Client: The target is an SGNH/GDSL hydrolase family protein from an uncultured Psychroserpens species: MKTIRLISSIFILLVISCTPNSSFEYSLSTDSSEQPDDSFDPNASYNILFVGNSLTYYNNLPGLVKEEAATRGIIINTRMLASSNYAIVDHWAEGEVQTLISSGIYDFVVIQQGPSSLEFGFNMLVNSGADYANLCQANNTRLAYYMVWPALVYYHTFDNVIANYTAAAEANNAILCPVGRRWKEHFDQTNDFSYYDPDGFHPSFEGSRFAAEVIVQSLNLQ

The starting binder is a nanobody: QVQLQESGGGLVQAGGSLRLSCAASGRNFKILLMGWYRQAPGKERELVATIIIPGDKVYADSVRGRFTIARDNAKNTVYLQMNSLNPEDTAVYYCNAYATKPGKGKLTEYWGQGTQVTVSS

Here is the predicted structure of the unmutated complex.
């Protein structure tokens, strides 16, 4: 007689307990941070794809990069693929980022994940980053790493974040956008930590505007 | 401007306990985060513990399970309860804080003068 499908009822609870948000698909399909500007200017000099998480979508960082480029006389288009709590491997697993890069329309792909101060995060920056680098090379696109920062409670790990993002960009022959390093230099010189939002992790508007300046400078847009 | 004053250091036998306190004083400030660092002779200053809220704490691996950080927001005071002390805990302990002034003051880092903790074997 028969195995009861009681396991099915329990499974919904188990799946929920294993994944705090009940569905991976749910967060994917409803990301309101996905594309703030869908209209590409045909007169733009560059098309830039941003791939990351909240440290990319806070304060509309791609929009601030576009504004910063414009102050330098450079018109760019931006596209954002960013999801809360995603690492670069998560975007790769979903497949949309490969579709976007394979379109061949982007001059730069800027990738970002969490601070990555530990070995697991570093290995992901290098190994998953290699997948991005290979695909970018196949599509005449340059890969860049947006170096971020640790939360204030983990401030003592800042040098590891800098080292790991730097080494990963070198390992994959990618551009480094050293925002975190430039933040730390600012803190050391001024004792002004206001690039952090009051939650001690996400960027304030001033923090995001400075990140945009560093990114435009690092991509060496002409 | 914010000033941090540590207290509660001293000499203790191995296996003993101490409780450090750090009170923040000044005008028109709000503390975001407080913590403790320590520096032994000939060594670099290292993290001991930090706290934003009771549920958001960080400990160095060397003190996890032995030290407890707590914060009293009404008094702008952070405490470090140090249990099961050993001679390797001997150091100057520094209070650390990140604070802003009300009305869009800059978020700024502050340090105390330090308090000596000596653990004899």
């Amino acid at each position: 007689m028969k195995t009861i499908r009681l396991i099915s009822s329990i499974f919904i609870l188990l799946v929920i307990s294993c994944t705090p948000n009940s569905s991976f698909e749910y967060s994917l399909s409803t990301d309101s941070s996905e594309q703030p500007d869908d209209s590409f200017d045909p007169n733009a000099s560059y098309n830039i794809l941003f791939v990351g998480n909240s440290l990319t979508y806070y304060n509309n960082l791609p929009g601030l990069v576009k504004e910063e480029a414009a102050t330098r006389g450079i018109i760019i288009n931006t596209r954002m693929l960013a999801s809360s709590n995603y690492a670069i491997v998560d975007h790769w697993a979903e497949g949309e980022v490969q579709t976007l890069i394979s379109s061949g329309i982007y001059d730069f792909v800027v990738i970002q994940q969490g601070p990555s101060s530990l070995e697991f995060g570093f290995n992901m920056l290098v190994n998953s980053g290699a997948d991005y680098a290979n695909l970018c090379q196949a599509n005449n696109t340059r890969l860049a790493y947006y170096m971020v920062w640790p939360a204030l409670v983990y401030y003592h790990t800042f040098d590891n974040v800098i080292a790991n993002y730097t080494a990963a960009a070198e390992a994959n022959n990618a551009i480094l956008c050293p925002v975190g390093r430039r933040w730390k230099e600012h803190f050391d010189q001024t004792n002004d930590f206001s690039y952090y939002d009051p939650d001690g992790f996400h960027p304030s508007f001033e923090g995001s505007r400075f990140a945009a300046e560093v990114i435009v400078q690092s991509l060496n847009l002409q | 401007q914010v000033q941090l004053q540590e207290s509660g250091g001293g000499l203790v036998q191995a296996g003993g306990s101490l409780r450090l306190s750090c009170a923040a004083s000044g005008r028109n400030f709000k503390i975001l985060l407080m913590g403790w660092y320590r520096q032994a002779p000939g060594k670099e200053r290292e993290l001991v513990a930090t706290i934003i809220i009771p549920g958001d704490k960080v400990y160095a691996d060397s003190v996890r399970g032995r030290f407890t950080i707590a914060r009293d927001n009404a008094k702008n005071t952070v405490y470090l309860q140090m249990n099961s002390l050993n001679p390797e805990d001997t150091a100057v302990y520094y209070c650390n804080a990140y604070a802003t002034k009300p009305g869009k003051g800059k978020l700024t880092e502050y340090w105390g003068q330090g308090t000596q903790v000596t653990v004899s074997s």

Where do they meet?

Consultant: At two mostly loop segments of the target, Leu152 to His156 and Asn191 to Pro198. Numbering runs sequentially along each chain, not by an antibody scheme, so every number above 121 belongs to the target. The binder's Leu33, Leu47, Ile52 and Val58 cover the first segment, and Thr50 hydrogen-bonds to the Val153 backbone. Tyr98 spans Leu152 and Phe193, while later CDR3 residues follow the second segment. All structures and effects on binding here are computational predictions, not experimental measurements.

Client: The first edit is Glu109Gln in CDR3. The glutamate lies against Phe193, and its backbone hydrogen-bonds to Asn191.

Consultant: It scores above the start and becomes the working design. Gln109 makes the same contacts, so they don't explain the gain. Shedding a negative charge near the target's Asp192 may help.

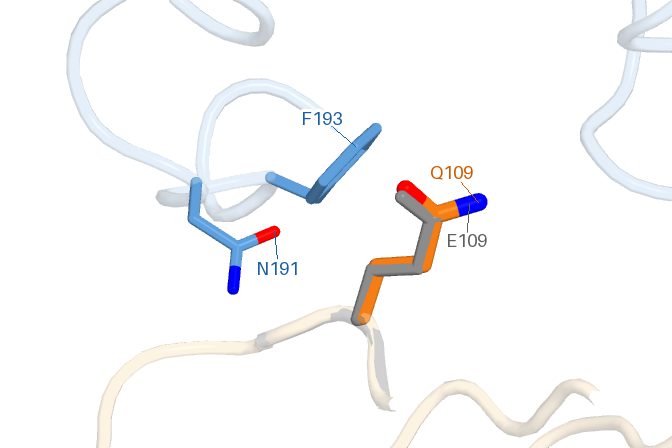
Glu109Gln beside target Asn191 and Phe193, with the old side chain gray, the new one orange and target residues blue. Here and below, any dashes link polar atoms that lie close in one sampled model; some don't hold up in repeat predictions, and the text doesn't count them.

Client: What about Asp56Glu + Thr100Tyr? Neither old residue has a lasting contact with the target.

Consultant: The calculation favors the pair, and both carry forward. Glu56 grazes Val153 and Tyr154, and Tyr100 grazes Pro198, although Lys106 loses its salt bridge to Asp192. The longer side chains may help by reaching the target, but their contributions can't be separated.

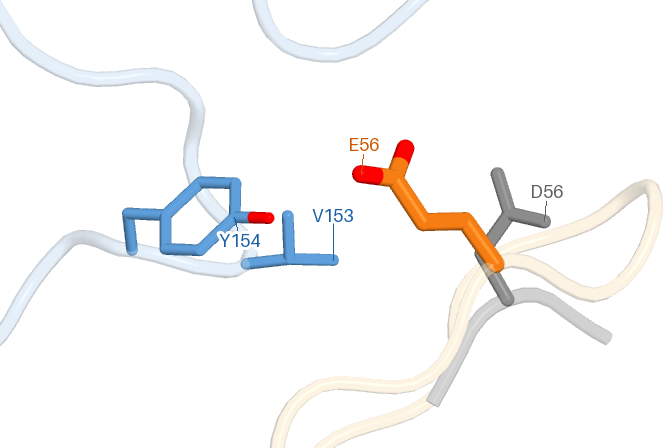
Asp56Glu with target Val153 and Tyr154.

Client: Next is Leu33Val + Lys57Ile + Tyr98Phe + Thr108Tyr. Leu33 touches Leu152 and Val153, Tyr98 touches Leu152 and Phe193, Thr108 skims Asn191 and Phe193, and Lys57 has no consistent partner.

Consultant: This is a better predicted binder, so all four stay. Val33 touches Leu152, Phe98 keeps both of the tyrosine's partners, Tyr108 settles against Asn191 and Asp192, and Ile57 remains unengaged. Thr50 now also rests on Val153, and the Lys106 salt bridge returns. A ring without a hydroxyl plausibly suits the nonpolar Leu152 and Phe193, though no single edit can take the credit.

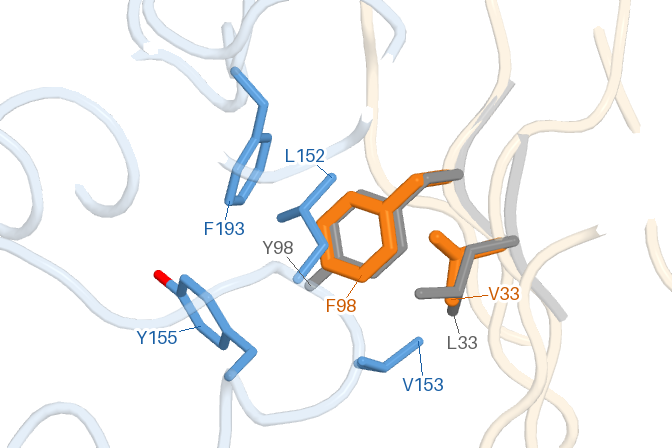
Tyr98Phe and Leu33Val with target Leu152, Val153, Tyr155 and Phe193.

Client: And Ile52Asp + Leu107Ile? Ile52 rests on Val153. Leu107 lies against Phe193, and its backbone hydrogen-bonds to Ser194 and the Phe193 backbone.

Consultant: They are expected to help, and both join the working design. Asp52 still touches Val153, while Ile107 keeps the leucine's contacts and adds Tyr196. Glu56 now leans on Tyr154 and Phe98 reaches Tyr155, while Thr50 and Tyr108 lose their recent packing. Isoleucine's earlier branch point may fit better between Phe193 and Tyr196, but that edit isn't isolated.

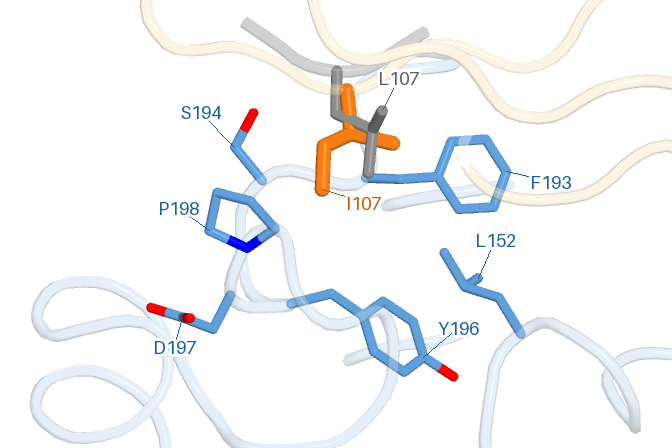
Leu107Ile with target residues including Phe193, Ser194 and Tyr196.

Client: How does Thr50Trp + Tyr100Phe fare? Thr50 hydrogen-bonds to the Val153 backbone, and Tyr100 now rests on Pro198.

Consultant: It scores far below the working design and is dropped. Trp50 touches Leu152, Val153 and Tyr155 but lacks the hydrogen bond, whereas Phe100 keeps Pro198. The likelier cause is a bulky ring replacing a small polar anchor, a loss that extra contacts need not repay.

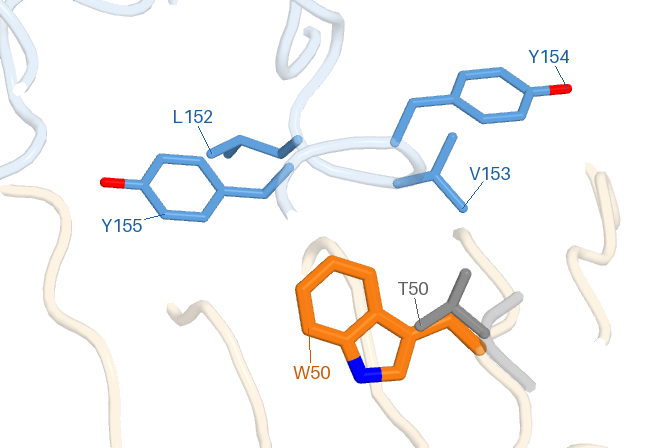
Thr50Trp with target Leu152, Val153, Tyr154 and Tyr155.

Client: Consider Lys106Thr + Gln109Ser. Lys106 forms the salt bridge with Asp192, and Gln109 contacts Asn191 and Phe193.

Consultant: The score is about level, so the working design stands. Thr106 only brushes Ser194, Ser109 keeps both contacts, and Tyr108 returns to Asn191 and Asp192. The salt bridge seems dispensable here, or else is compensated. The bond to Asn191 uses the binder's backbone, which may explain why serine serves.

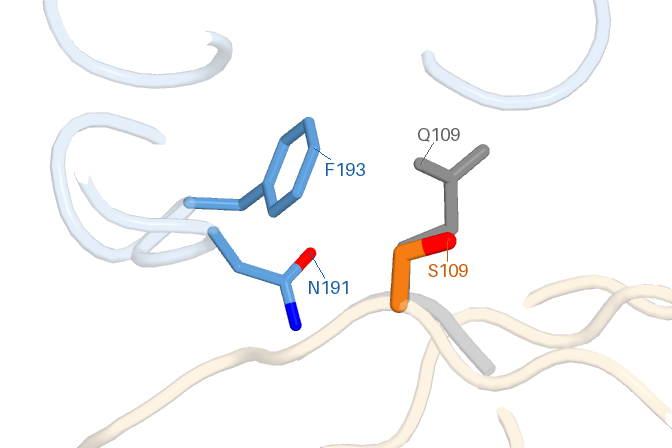
Gln109Ser with target Asn191 and Phe193.

Client: What of Asp52Leu + Phe98Ser + Tyr100Asp + Lys106Trp? Asp52 touches Val153, Phe98 touches Leu152, Tyr155 and Phe193, Tyr100 touches Pro198, and Lys106 pairs with Asp192.

Consultant: It is strongly disfavored by the calculation and set aside. The binder can't be placed reliably, so there are no new contacts to describe. Removing the central ring and making CDR3 more negative near an acidic loop are both plausible causes.

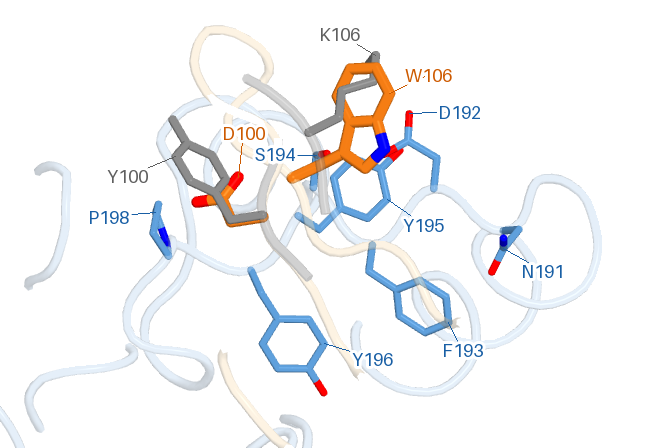
Lys106Trp and Tyr100Asp, overlaid on the working design's placement, with target residues including Asp192 and Pro198.

Client: Then Leu32Arg + Tyr100Asn + Lys106Asp + Ile107Leu? Leu32 and Tyr100 both touch Pro198, Lys106 pairs with Asp192, and Ile107 lies against Phe193 and Tyr196.

Consultant: That is a far poorer predicted binder, and it isn't kept. Arg32 still meets Pro198, but Asn100 doesn't. Asp106 merely skims Ser194, and Leu107 loses Tyr196, though Tyr108 regains Asn191 and Asp192. Thinner nonpolar contact and possible repulsion between Asp106 and the target's Asp192 may add up.

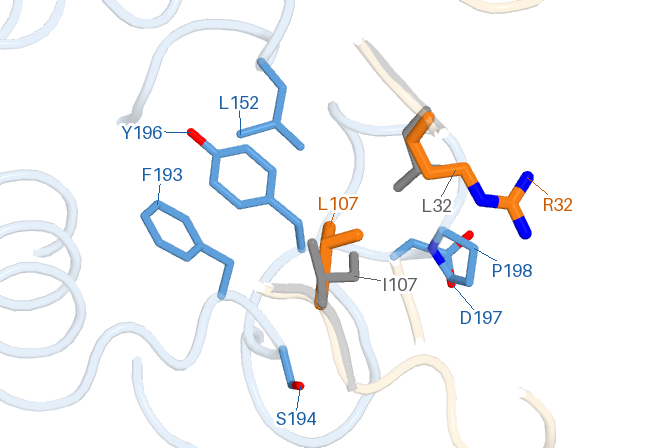
Ile107Leu and Leu32Arg with target residues including Phe193, Tyr196 and Pro198.

Client: What does Asp52Ser do alone? The aspartate sits against Val153.

Consultant: It scores about the same and isn't adopted. Ser52 also touches Val153, suggesting that this position doesn't need a negative charge.

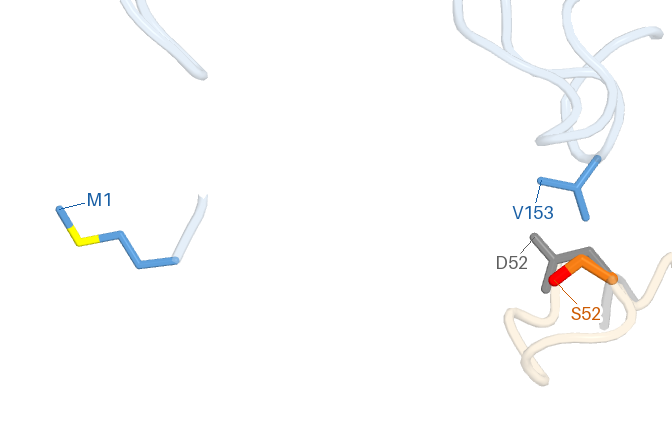
Asp52Ser with target Met1 and Val153.

Client: Next is Asp52Asn + Glu56Gly + Val58Leu + Gly105Leu. Asp52 touches Val153, Glu56 leans on Tyr154 and hydrogen-bonds to it, Val58 touches both, and Gly105 grazes Ser194.

Consultant: The design is far inferior by the score and is discarded. Asn52 and Leu105 keep the old contacts. Gly56 loses Tyr154 and only brushes Val153, while Leu58 keeps Tyr154 but trades Val153 for His156. The altered hold on Val153 and Tyr154 is the likeliest explanation.

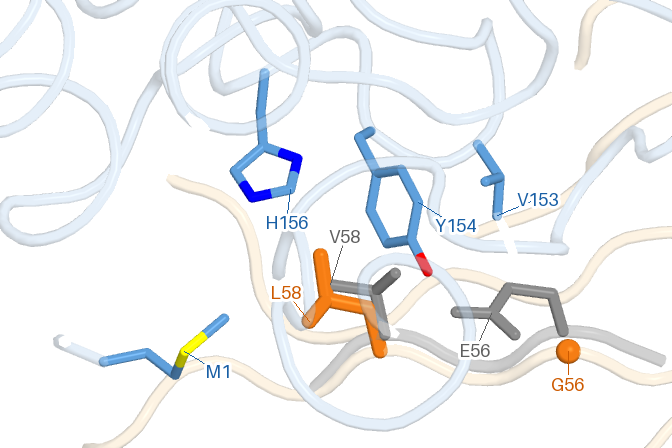
Val58Leu and Glu56Gly with target residues including Val153, Tyr154 and His156.

Client: And Tyr100Leu alone? The tyrosine rests on Pro198.

Consultant: The prediction hardly moves, so Tyr100 stays. Leu100 meets Pro198 too. An aliphatic side chain apparently covers the proline about as well as an aromatic one.

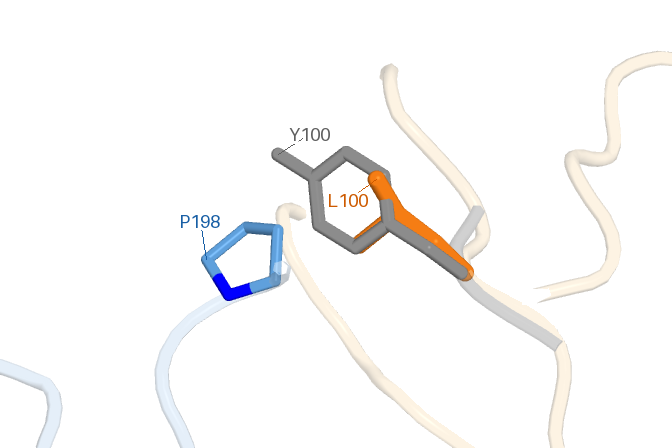
Tyr100Leu with target Pro198.

Client: How about Asp52Ser + Glu56Pro + Phe98Ile + Tyr108Ser? Asp52 touches Val153, Glu56 bonds to Tyr154, Phe98 spans Leu152, Tyr155 and Phe193, and Tyr108 skims Asn191 and Phe193.

Consultant: This set is expected to hurt greatly and is left behind. Ser52 keeps Val153, and Ser108 gains a hydrogen bond to the Asn191 backbone. Pro56 touches Val153 and Tyr154 without a hydrogen bond, and Ile98 reaches only Leu152. Since Asp52Ser is neutral alone, suspicion falls on the others, especially the lost ring at 98 and the lost bond at 56.

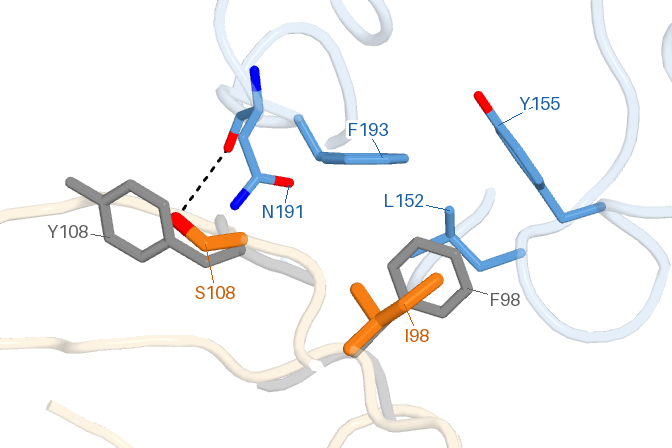
Phe98Ile and Tyr108Ser with target Leu152, Tyr155, Asn191 and Phe193.

Client: Glu56Asp + Ile107Leu restores two starting residues. Glu56 holds Tyr154, and the Ile107 side chain touches Phe193 and Tyr196. What happens?

Consultant: It scores below the working design, which stands. Asp56 loses Tyr154 and just grazes Val153. Leu107 keeps Phe193 and the backbone bonds but loses Tyr196, while Tyr108 regains Asn191 and Asp192. Both edits preserve chemical character, so reach and shape probably matter at one or both positions.

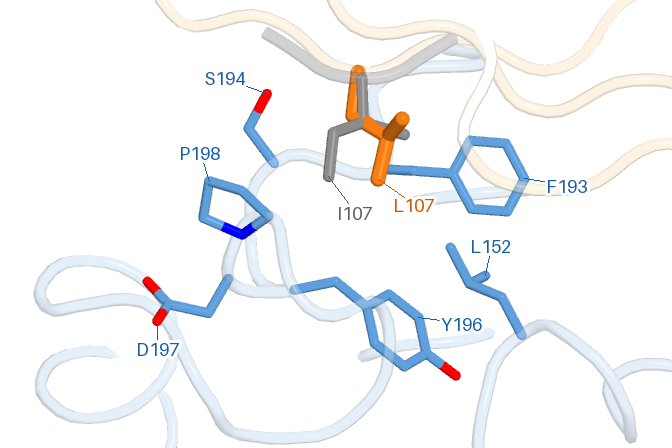
Ile107Leu with target residues including Phe193, Ser194 and Tyr196.

Client: And Phe98Leu + Ile107Leu? Both old residues touch Phe193, with Phe98 also on Leu152 and Tyr155, and Ile107 on Tyr196.

Consultant: The calculation disfavors it heavily, and neither edit is kept. Leu98 loses Tyr155 and Leu107 loses Tyr196, while their other contacts survive. The drop exceeds that of the previous design, which shares Ile107Leu, hinting that leucine cannot replace the broad, flat ring at 98.

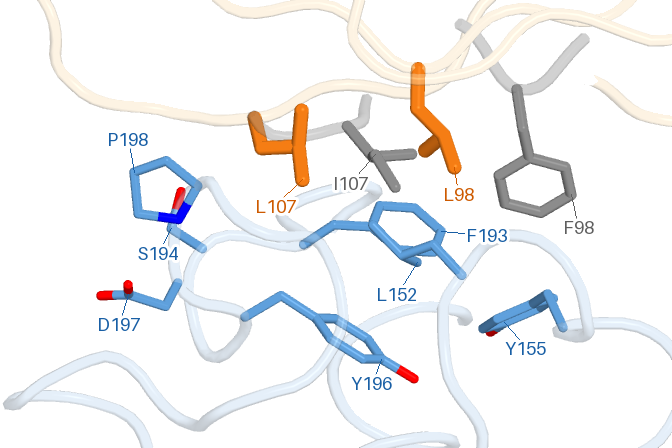
Ile107Leu and Phe98Leu with target residues including Tyr155, Phe193 and Tyr196.

Client: Consider Val33Glu + Phe98Met + Ile107Leu + Tyr108Trp. In the working design Val33 touches Leu152 and Val153, Phe98 and Ile107 have the contacts just described, and Tyr108 skims Asn191 and Phe193.

Consultant: It is a much poorer predicted binder and isn't taken up. No dependable arrangement of the complex emerges, so contacts can't explain the result. A charge facing Leu152 and Val153 could be costly, as could losing the ring at 98.

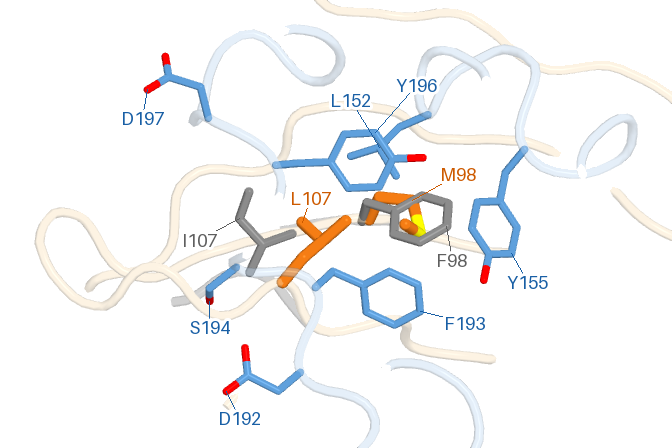
Ile107Leu and Phe98Met, overlaid on the working design's placement, with target residues including Leu152, Tyr155, Phe193 and Tyr196.

Client: What about Pro54Ile + Tyr100Lys + Lys106Leu + Gln109Arg? Pro54 has no regular partner, Tyr100 touches Pro198, Lys106 pairs with Asp192, and Gln109 contacts Asn191 and Phe193.

Consultant: It is inferior by the score, so nothing changes. Ile54 stays unengaged, Lys100 keeps Pro198, and Arg109 adds Tyr155. The Gly105 backbone gains a hydrogen bond to Ser194, and Tyr108 meets Asp192, but Leu106 gives up the salt bridge and only brushes Ser194. Since losing that bridge is tolerated in the Lys106Thr design, the contacts give no clear explanation. Placing charges against nonpolar rings may be the cost.

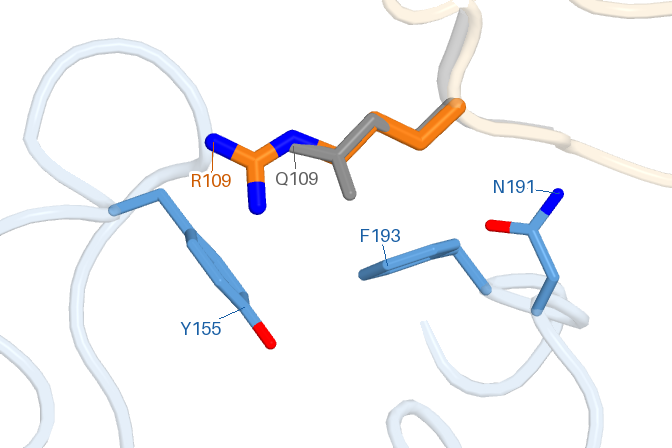
Gln109Arg with target Tyr155, Asn191 and Phe193.

Client: And Leu32Gly + Thr50Ile + Pro54Met + Tyr100Arg? Leu32 and Tyr100 touch Pro198, Thr50 bonds to the Val153 backbone, and Pro54 is unengaged.

Consultant: It scores far below the working design and is dropped. Gly32 loses Pro198, Arg100 keeps it, and Met54 finds no partner. Ile50 touches Val153 without the hydrogen bond, while Asp52 and Val58 come off Val153 and Glu56 stops leaning on Tyr154. As with Thr50Trp, the missing anchor is a suspect, and here CDR2 appears to loosen more widely.

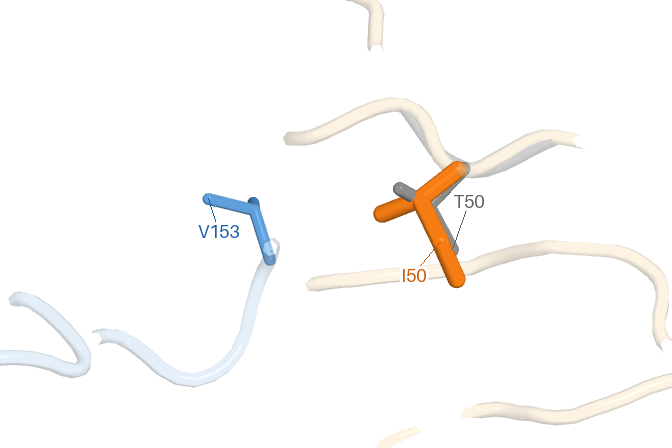
Thr50Ile with target Val153, the old binder overlaid on the new placement.

Client: Which design comes out best overall?

Consultant: The working design, carrying Leu33Val + Ile52Asp + Asp56Glu + Lys57Ile + Tyr98Phe + Thr100Tyr + Leu107Ile + Thr108Tyr + Glu109Gln. It scores far above the start, and its interface is modelled with confidence. Its sequence is: QVQLQESGGGLVQAGGSLRLSCAASGRNFKILVMGWYRQAPGKERELVATIDIPGEIVYADSVRGRFTIARDNAKNTVYLQMNSLNPEDTAVYYCNAFAYKPGKGKIYQYWGQGTQVTVSS

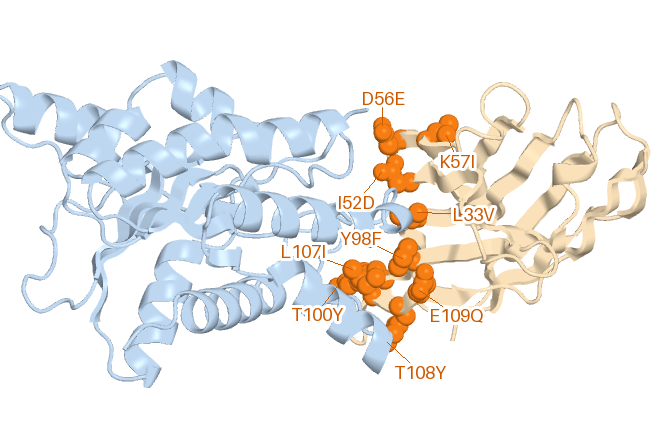
The whole final complex, with the target pale blue, the binder pale orange and side chains that differ from the start as orange spheres.

Client: So what does this target want from a binder?

Consultant: The predictions favor a closely fitted nonpolar center with a few hydrogen bonds around it. Phenylalanine at binder position 98 links Leu152, Tyr155 and Phe193. Isoleucine at 107 reaches Phe193 and Tyr196, while the backbone at 107 and 109 bonds to that same loop. On the other segment, they favor a small hydrogen-bonding threonine at 50, a glutamate at 56 long enough to reach Tyr154, and compact valines at 33 and 58. Framework Tyr37 and Leu47 cover His156, and Leu32 joins tyrosine or leucine at 100 over Pro198.

Serine is tolerated at 52, as is threonine at 106 together with serine at 109. The predictions disfavor designs that remove the ring at 98, put a larger nonpolar residue at 50, shorten 56, return 107 to leucine, or place charges at 32, 33 or 100. Those warnings all rest on combined edits, so the blame at any one position remains an inference.